# Side-chain replacements in a nanobody against a Streptomyces SseB domain protein

The target was an SseB protein N-terminal domain-containing protein from Streptomyces, possibly a single domain of it.

Target sequence: MDTPAYDNTVTPARRALDALAENTEDTTALATLASSEVLVPVPDDAGQEEAGDASIVALPVLEQTDGAPVVPVFTSEPEMAELLPYVSRYRLVPLGALAAQWPADDLSLTIDASSAHPLTLTSEGVRTLLARP

Starting nanobody (VHH) sequence: EVKLVESGGGLVQPGGSLRLSCAASGFTSEILAMGWYRQTPGKQRDLVADIIITDLLYYGDSVKGRFTISRDNTKNTVYLQMNSLKPEDTAVYYCAAYDRESGGKPYWGQGTQVTVSS

Backbone model:
Amino acid sequence: MDTPAYDNTVTPARRALDALAENTEDTTALATLASSEVLVPVPDDAGQEEAGDASIVALPVLEQTDGAPVVPVFTSEPEMAELLPYVSRYRLVPLGALAAQWPADDLSLTIDASSAHPLTLTSEGVRTLLARP
Amino acid sequence: EVKLVESGGGLVQPGGSLRLSCAASGFTSEILAMGWYRQTPGKQRDLVADIIITDLLYYGDSVKGRFTISRDNTKNTVYLQMNSLKPEDTAVYYCAAYDRESGGKPYWGQGTQVTVSS
Repeated sequence: MDTPAYDNTVTPARRALDALAENTEDTTALATLASSEVLVPVPDDAGQEEAGDASIVALPVLEQTDGAPVVPVFTSEPEMAELLPYVSRYRLVPLGALAAQWPADDLSLTIDASSAHPLTLTSEGVRTLLARP
Repeated sequence: EVKLVESGGGLVQPGGSLRLSCAASGFTSEILAMGWYRQTPGKQRDLVADIIITDLLYYGDSVKGRFTISRDNTKNTVYLQMNSLKPEDTAVYYCAAYDRESGGKPYWGQGTQVTVSS
């Protein structure tokens, strides 16, 4: 049985991140990311996940070493497992929709933070570059 | 051969402070995350704080602003500074570490008791 997704699971979102590493103003790559679904981890300490109806309200907010808050999201399960080996649950959320409802001015976003080509955006970057109605 | 050795637990009054330490040894693959869980009798272990290989930090909501996780220069020892302790922080605290080969299951320490009581 053919398993092409297993061997060649470079998604459009992953390719867009690679393109942005070469040109941070690549508007085609940004549009591709914004239209992509990303994995949003569901923290296990959020208690019982009646998670079928849970929103993005229970995002795992990580802190950088200077205390600045950041939300990690991922293009794939392997990327999530590299950063957050203790988290097993996630939701698939369109990145542009997540960005359109970005809640706070000091909250950054990272995508695939353990990869060779991660993307980290300030809250302004999230709203101006990724938000889509 | 993997070993996590915890220290620093004890009895403290409400409002007091404790510092936990966990020293890791015997790992042959990269440690992806180290951190602290706590458990009260009859309940599951709750993730308290974690430090990830990229130095990102996680805190459970009930401890944000009161607890600080950190790591020494060798990245083999993690600390949990616990300030403004409350009776509900009373628990056995377990050090946990995840390596590349663990498949999402941590290695555990033996646990250290923290008791916050007037």

Residues are numbered sequentially along each chain, not by an antibody scheme. All structures and binding effects described here were computed rather than measured.

The site on the target included a strand (L62 to Q64) leading to loop residue T65, and the end of a helix (A81 to L83) running into a loop (L84 to Y86). The starting binder's CDR2 lay against both stretches, while CDR1 and CDR3 met target P85 and Y86, and binder R100 formed a salt bridge with target E82. Each candidate carried one replacement in the template, meaning the best design so far, and was compared with it.

## Candidate 1: T54L

For T54L, the predicted call was far worse. In CDR2, T54 had rested against target L83, but with leucine the complex could not be modelled reliably. A hydrophobic neighbour can make leucine look attractive, yet its longer, forked side chain may not have fitted here.

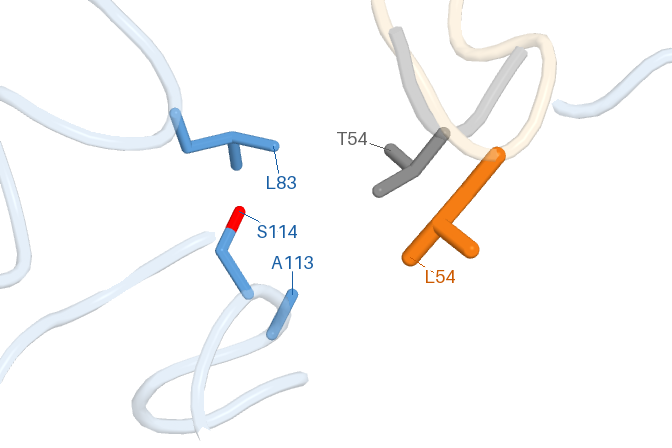
T54L near target L83, A113 and S114, with the old side chain gray, the new one orange and target residues blue. Each close-up shows one of several predicted models, with close polar atoms joined by dashes; the discussion ignores those that don't recur across predictions.

## Candidate 2: L32N

On this prediction, L32N made binding much weaker. In CDR1, L32 had packed against target P85, and the variant found no dependable binding position. Proline's ring offers a nonpolar surface, which a small polar amide probably covered poorly.

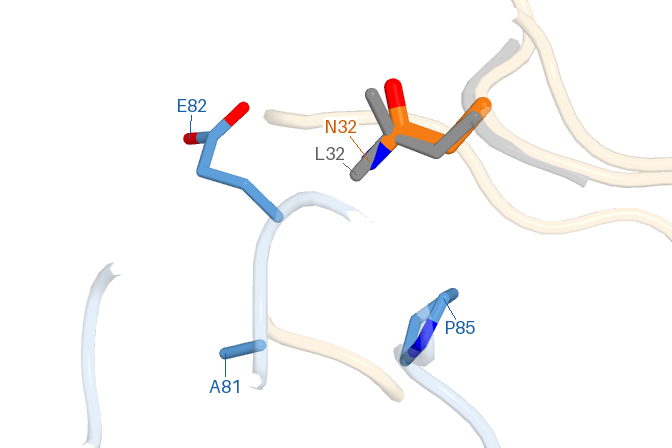
L32N laid onto the template's pose, beside target A81, E82 and P85.

## Candidate 3: L32Y

When introduced into the template, L32Y severely impaired predicted binding. Again, no convincing complex replaced the one in which leucine touched target P85. Tyrosine has ample nonpolar surface, so size and shape probably mattered too.

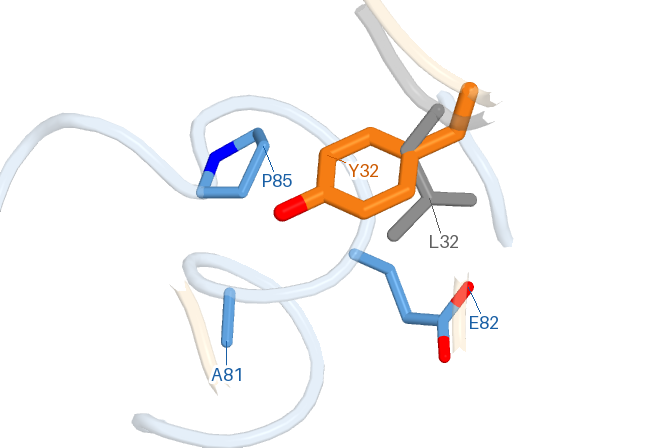
L32Y overlaid on the template's pose, with target A81, E82 and P85.

## Candidate 4: I53K

With I53K applied, predicted binding went up. The CDR2 isoleucine had made no lasting target contact, whereas lysine formed a salt bridge with target E82. Pairing a long, positive side chain with this helix glutamate likely explained the gain, although binder L57 stopped packing against target E63. I53K was carried forward.

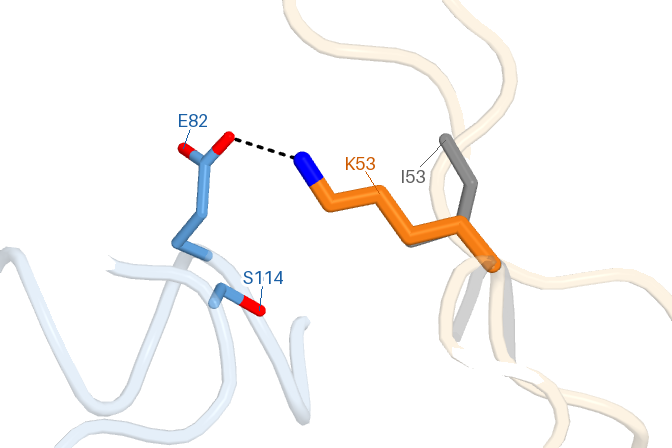
I53K with target E82 and S114.

## Candidate 5: D55T

The binder bearing D55T fell far below the template in the prediction. In CDR2, D55 had leaned on target T65, while the threonine variant could not be placed with confidence. Losing the carboxylate or adding a branch near the backbone may have disturbed the binder's loop.

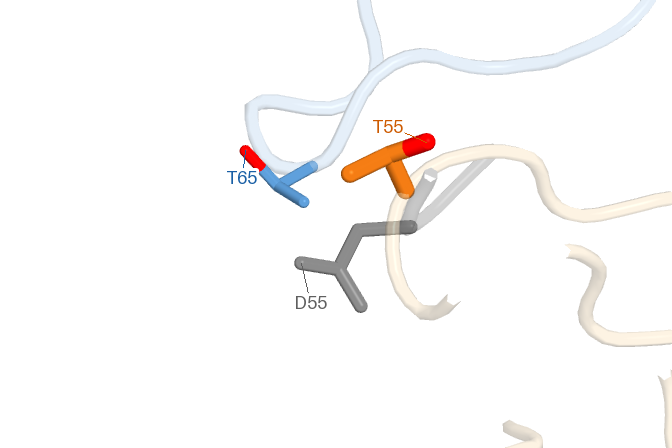
D55T superimposed on the template's pose, next to target T65.

## Candidate 6: Y59M

The computed verdict on Y59M was worse. Binder Y59 had lain against target E63, which methionine only grazed. Binder L57 regained its packing on that glutamate, but binder A33 lost target P85. The broad aromatic ring probably covered the strand better than a slender chain could.

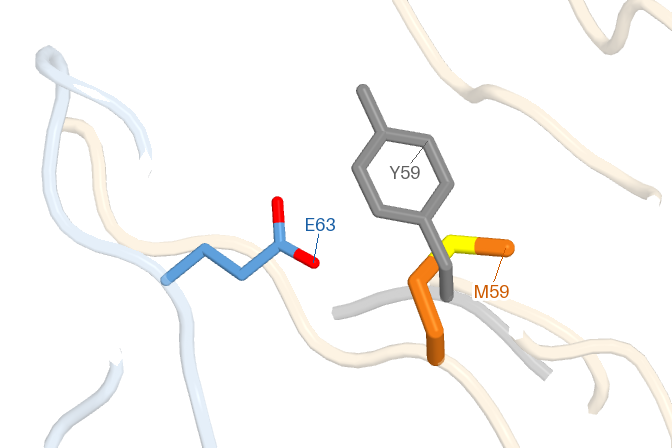
Y59M beside target E63.

## Candidate 7: D55N

As modelled, D55N made binding weaker. Asparagine kept the contact with target T65 and added a hydrogen bond between their backbones, but binder A33 lost target P85 and binder T54 lost target L83. Asparagine's milder penalty, compared with threonine's, suggested that both aspartate's shape and its charge mattered.

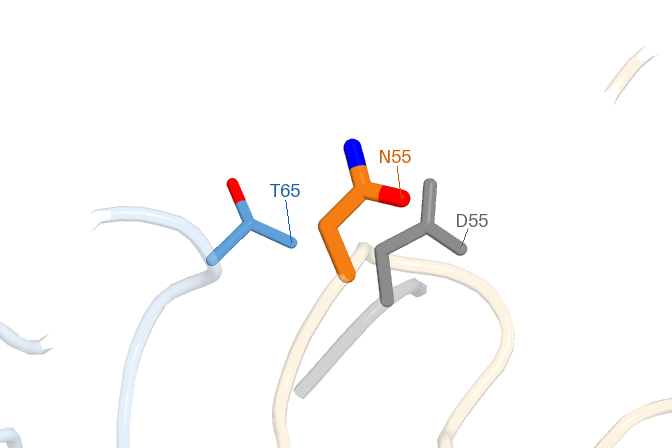
D55N beside target T65.

## Candidate 8: L57M

Introducing L57M improved predicted binding. Both residues made the same backbone hydrogen bond to the backbone of target E63, so local contacts did not explain the gain. Elsewhere, binder K53 added packing against target E82, and binder D50 lost a hydrogen bond to target Y86. The template now carried I53K+L57M.

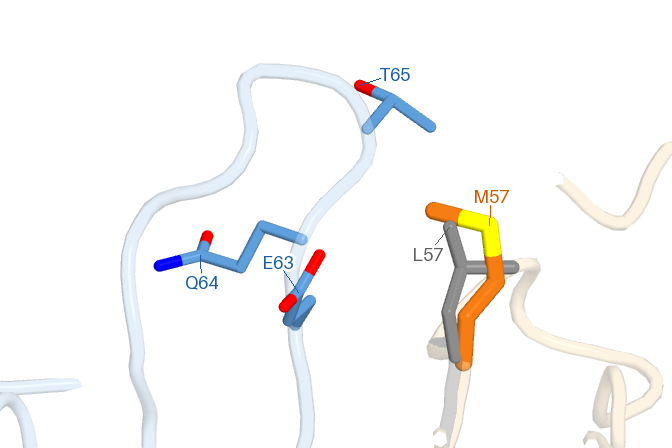
L57M alongside target E63, Q64 and T65.

## Candidate 9: Y58W

When Y58W was applied, computed binding went down. The CDR2 tyrosine had touched target L62, and tryptophan spread over target P43, P60, L62, L84, Y86 and V87. Binder D50 recovered its hydrogen bond, but binder A33, L47 and K53 lost packing on target P85, Y86 and E82, respectively. The bulky ring may have won its contacts by displacing the rest of the interface.

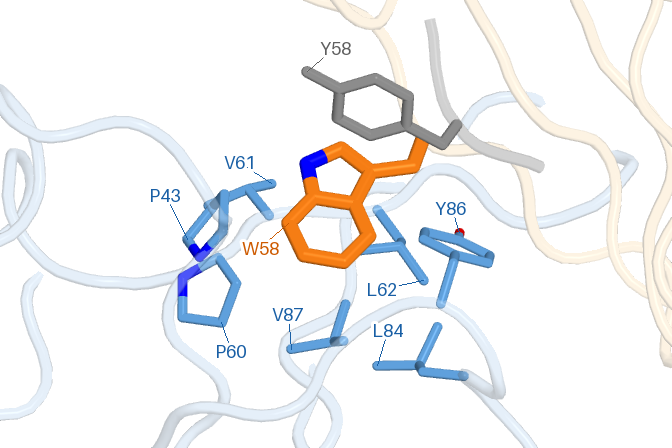
Y58W among target P43, P60, V61, L62, L84, Y86 and V87.

## Candidate 10: L32K

The L32K binder was predicted to underperform the template by a wide margin. Leucine had by now touched both target E82 and P85; lysine kept only the glutamate, forming a salt bridge with it. An unfavorable approach of binder E30 to target E82 disappeared, but so did packing by binder A33 and K53. The new charge pair apparently could not repay the lost cover on target P85.

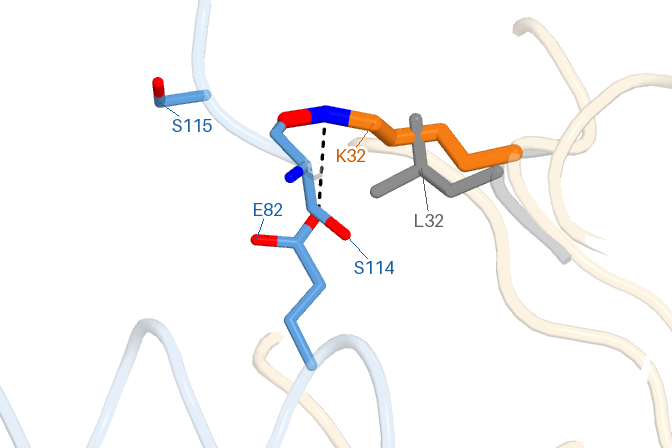
L32K with the old binder laid onto the new pose, near target E82, S114 and S115.

## Candidate 11: L56N

The modelled call on L56N was far worse. Binder L56 had spanned target L62 and Q64 on the strand and target L83 on the helix. Asparagine yielded no trustworthy complex, probably because a shorter, polar side chain could not fill this largely hydrophobic junction.

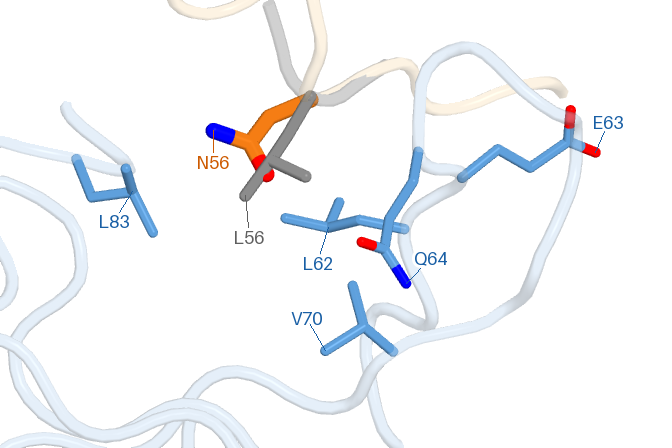
L56N placed on the template's pose, among target L62, E63, Q64, V70 and L83.

## Candidate 12: Y58R

By this prediction, Y58R made binding stronger. Arginine kept tyrosine's contact with target L62 and also reached target Y86. Binder L47 and D50 stopped packing on that ring, and binder L56 exchanged target L83 for V70. With no salt bridge formed, the benefit plausibly came from the fit of a flexible chain. The template became I53K+L57M+Y58R.

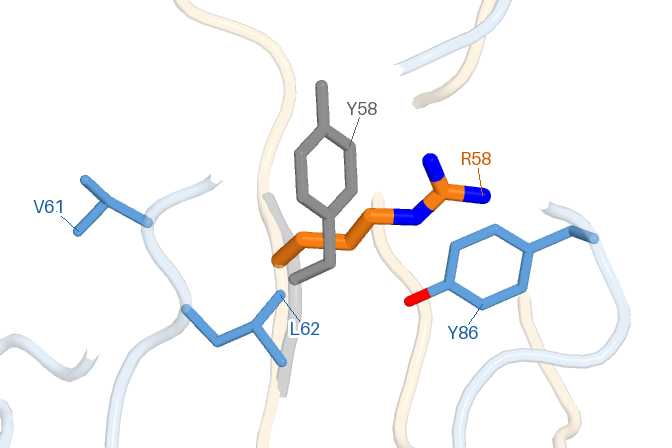
Y58R with target V61, L62 and Y86.

## Candidate 13: I52F

Placed in this template, I52F improved modelled binding. The CDR2 isoleucine had been touching target L83 and Y86, and phenylalanine extended this to target L62 and L84, probably filling the hydrophobic patch more fully. Binder T54 reached target S114 and binder R58 hydrogen-bonded to target Y86, while binder L56 left target V70. I52F joined the template.

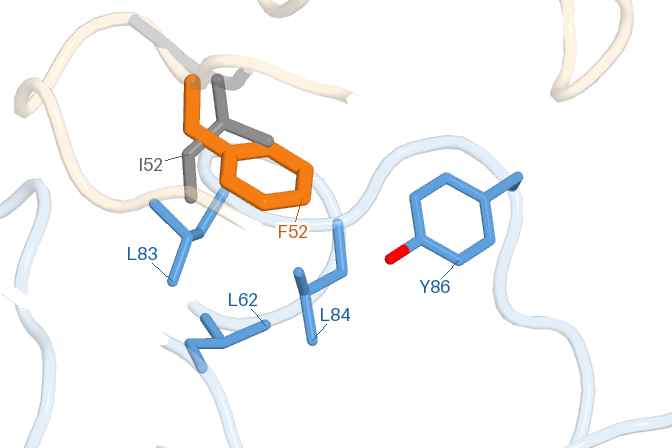
I52F among target L62, L83, L84 and Y86.

## Candidate 14: R58L

The binder bearing R58L performed about like the template in the prediction. Leucine retained target L62 but gave up both packing and hydrogen bonding with target Y86. Binder D50 took over both, perhaps compensating, and binder M57 packed against target E63. Positive charge thus seemed dispensable here, though R58 stayed.

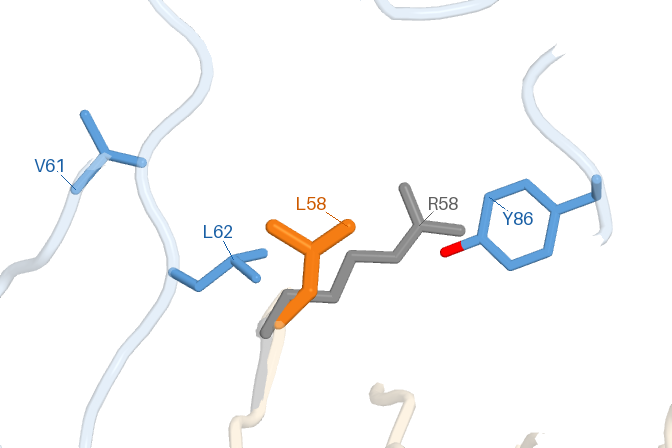
R58L with target V61, L62 and Y86.

## Candidate 15: R100H

For R100H, the computed call was no real difference. This CDR3 position traded a salt bridge with target E82 for a hydrogen bond to the same residue. A polar contact may have sufficed with binder K53 still pairing with that charge. The template kept R100.

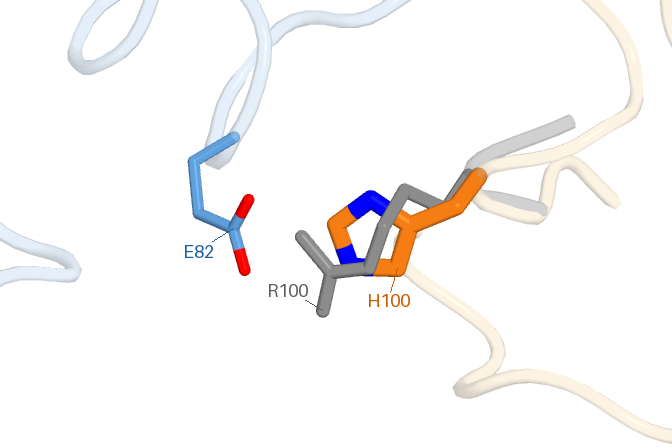
R100H beside target E82.

## Candidate 16: T54I

On this prediction, T54I left binding essentially unchanged. Threonine had contacted target L83 and S114, whereas isoleucine met target A113, and binder D55 and M57 gained contact with target T65. Isoleucine, unlike leucine, shares threonine's branch at the beta carbon, which may explain the tolerance, although leucine was tried in an earlier template. T54 stayed.

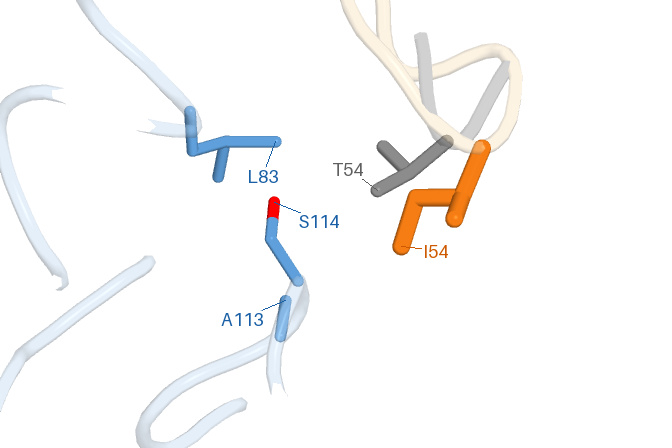
T54I near target L83, A113 and S114.

## The resulting design: I52F+I53K+L57M+Y58R

The best design was candidate 13, with four replacements, all in CDR2. It was predicted to bind far better than the start, and its interface was modelled with confidence.

Final sequence: EVKLVESGGGLVQPGGSLRLSCAASGFTSEILAMGWYRQTPGKQRDLVADIFKTDLMRYGDSVKGRFTISRDNTKNTVYLQMNSLKPEDTAVYYCAAYDRESGGKPYWGQGTQVTVSS

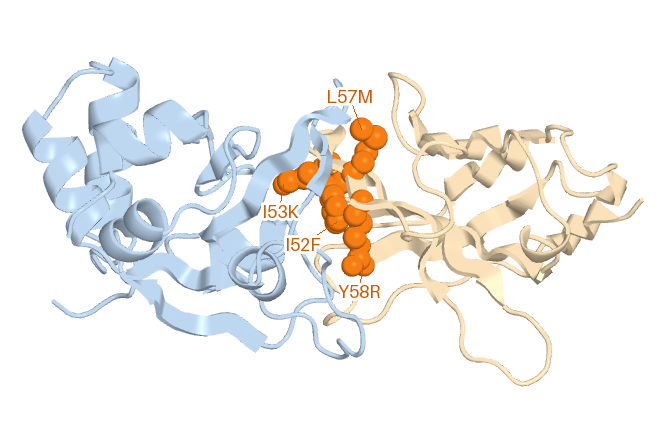
The whole final complex, with the target pale blue, the binder pale orange and the I52F+I53K+L57M+Y58R side chains as orange spheres.

## What this target wants from a binder

The predictions favored hydrophobic cover of target L62 and L83 to Y86, supplied by phenylalanine at binder position 52 and leucines at 32 and 56. Binder Y98 also lay on this patch but was never varied. At target E82, they favored lysine at binder position 53, with either arginine or histidine at 100.

Elsewhere in the binder's CDR2, they favored a beta-branched residue at 54, aspartate at 55, methionine over leucine at 57, where the backbone bonded to the target strand, and tyrosine over methionine at 59. Position 58 did best with a non-aromatic chain against target L62, either arginine or leucine.

The predictions argued against polar or bulky replacements at binder position 32, asparagine at 56, leucine at 54, threonine or asparagine at 55, and tryptophan at 58. An added hydrogen bond, salt bridge or packing surface did not ensure better predicted binding, so each is best weighed against what the rest of the interface loses.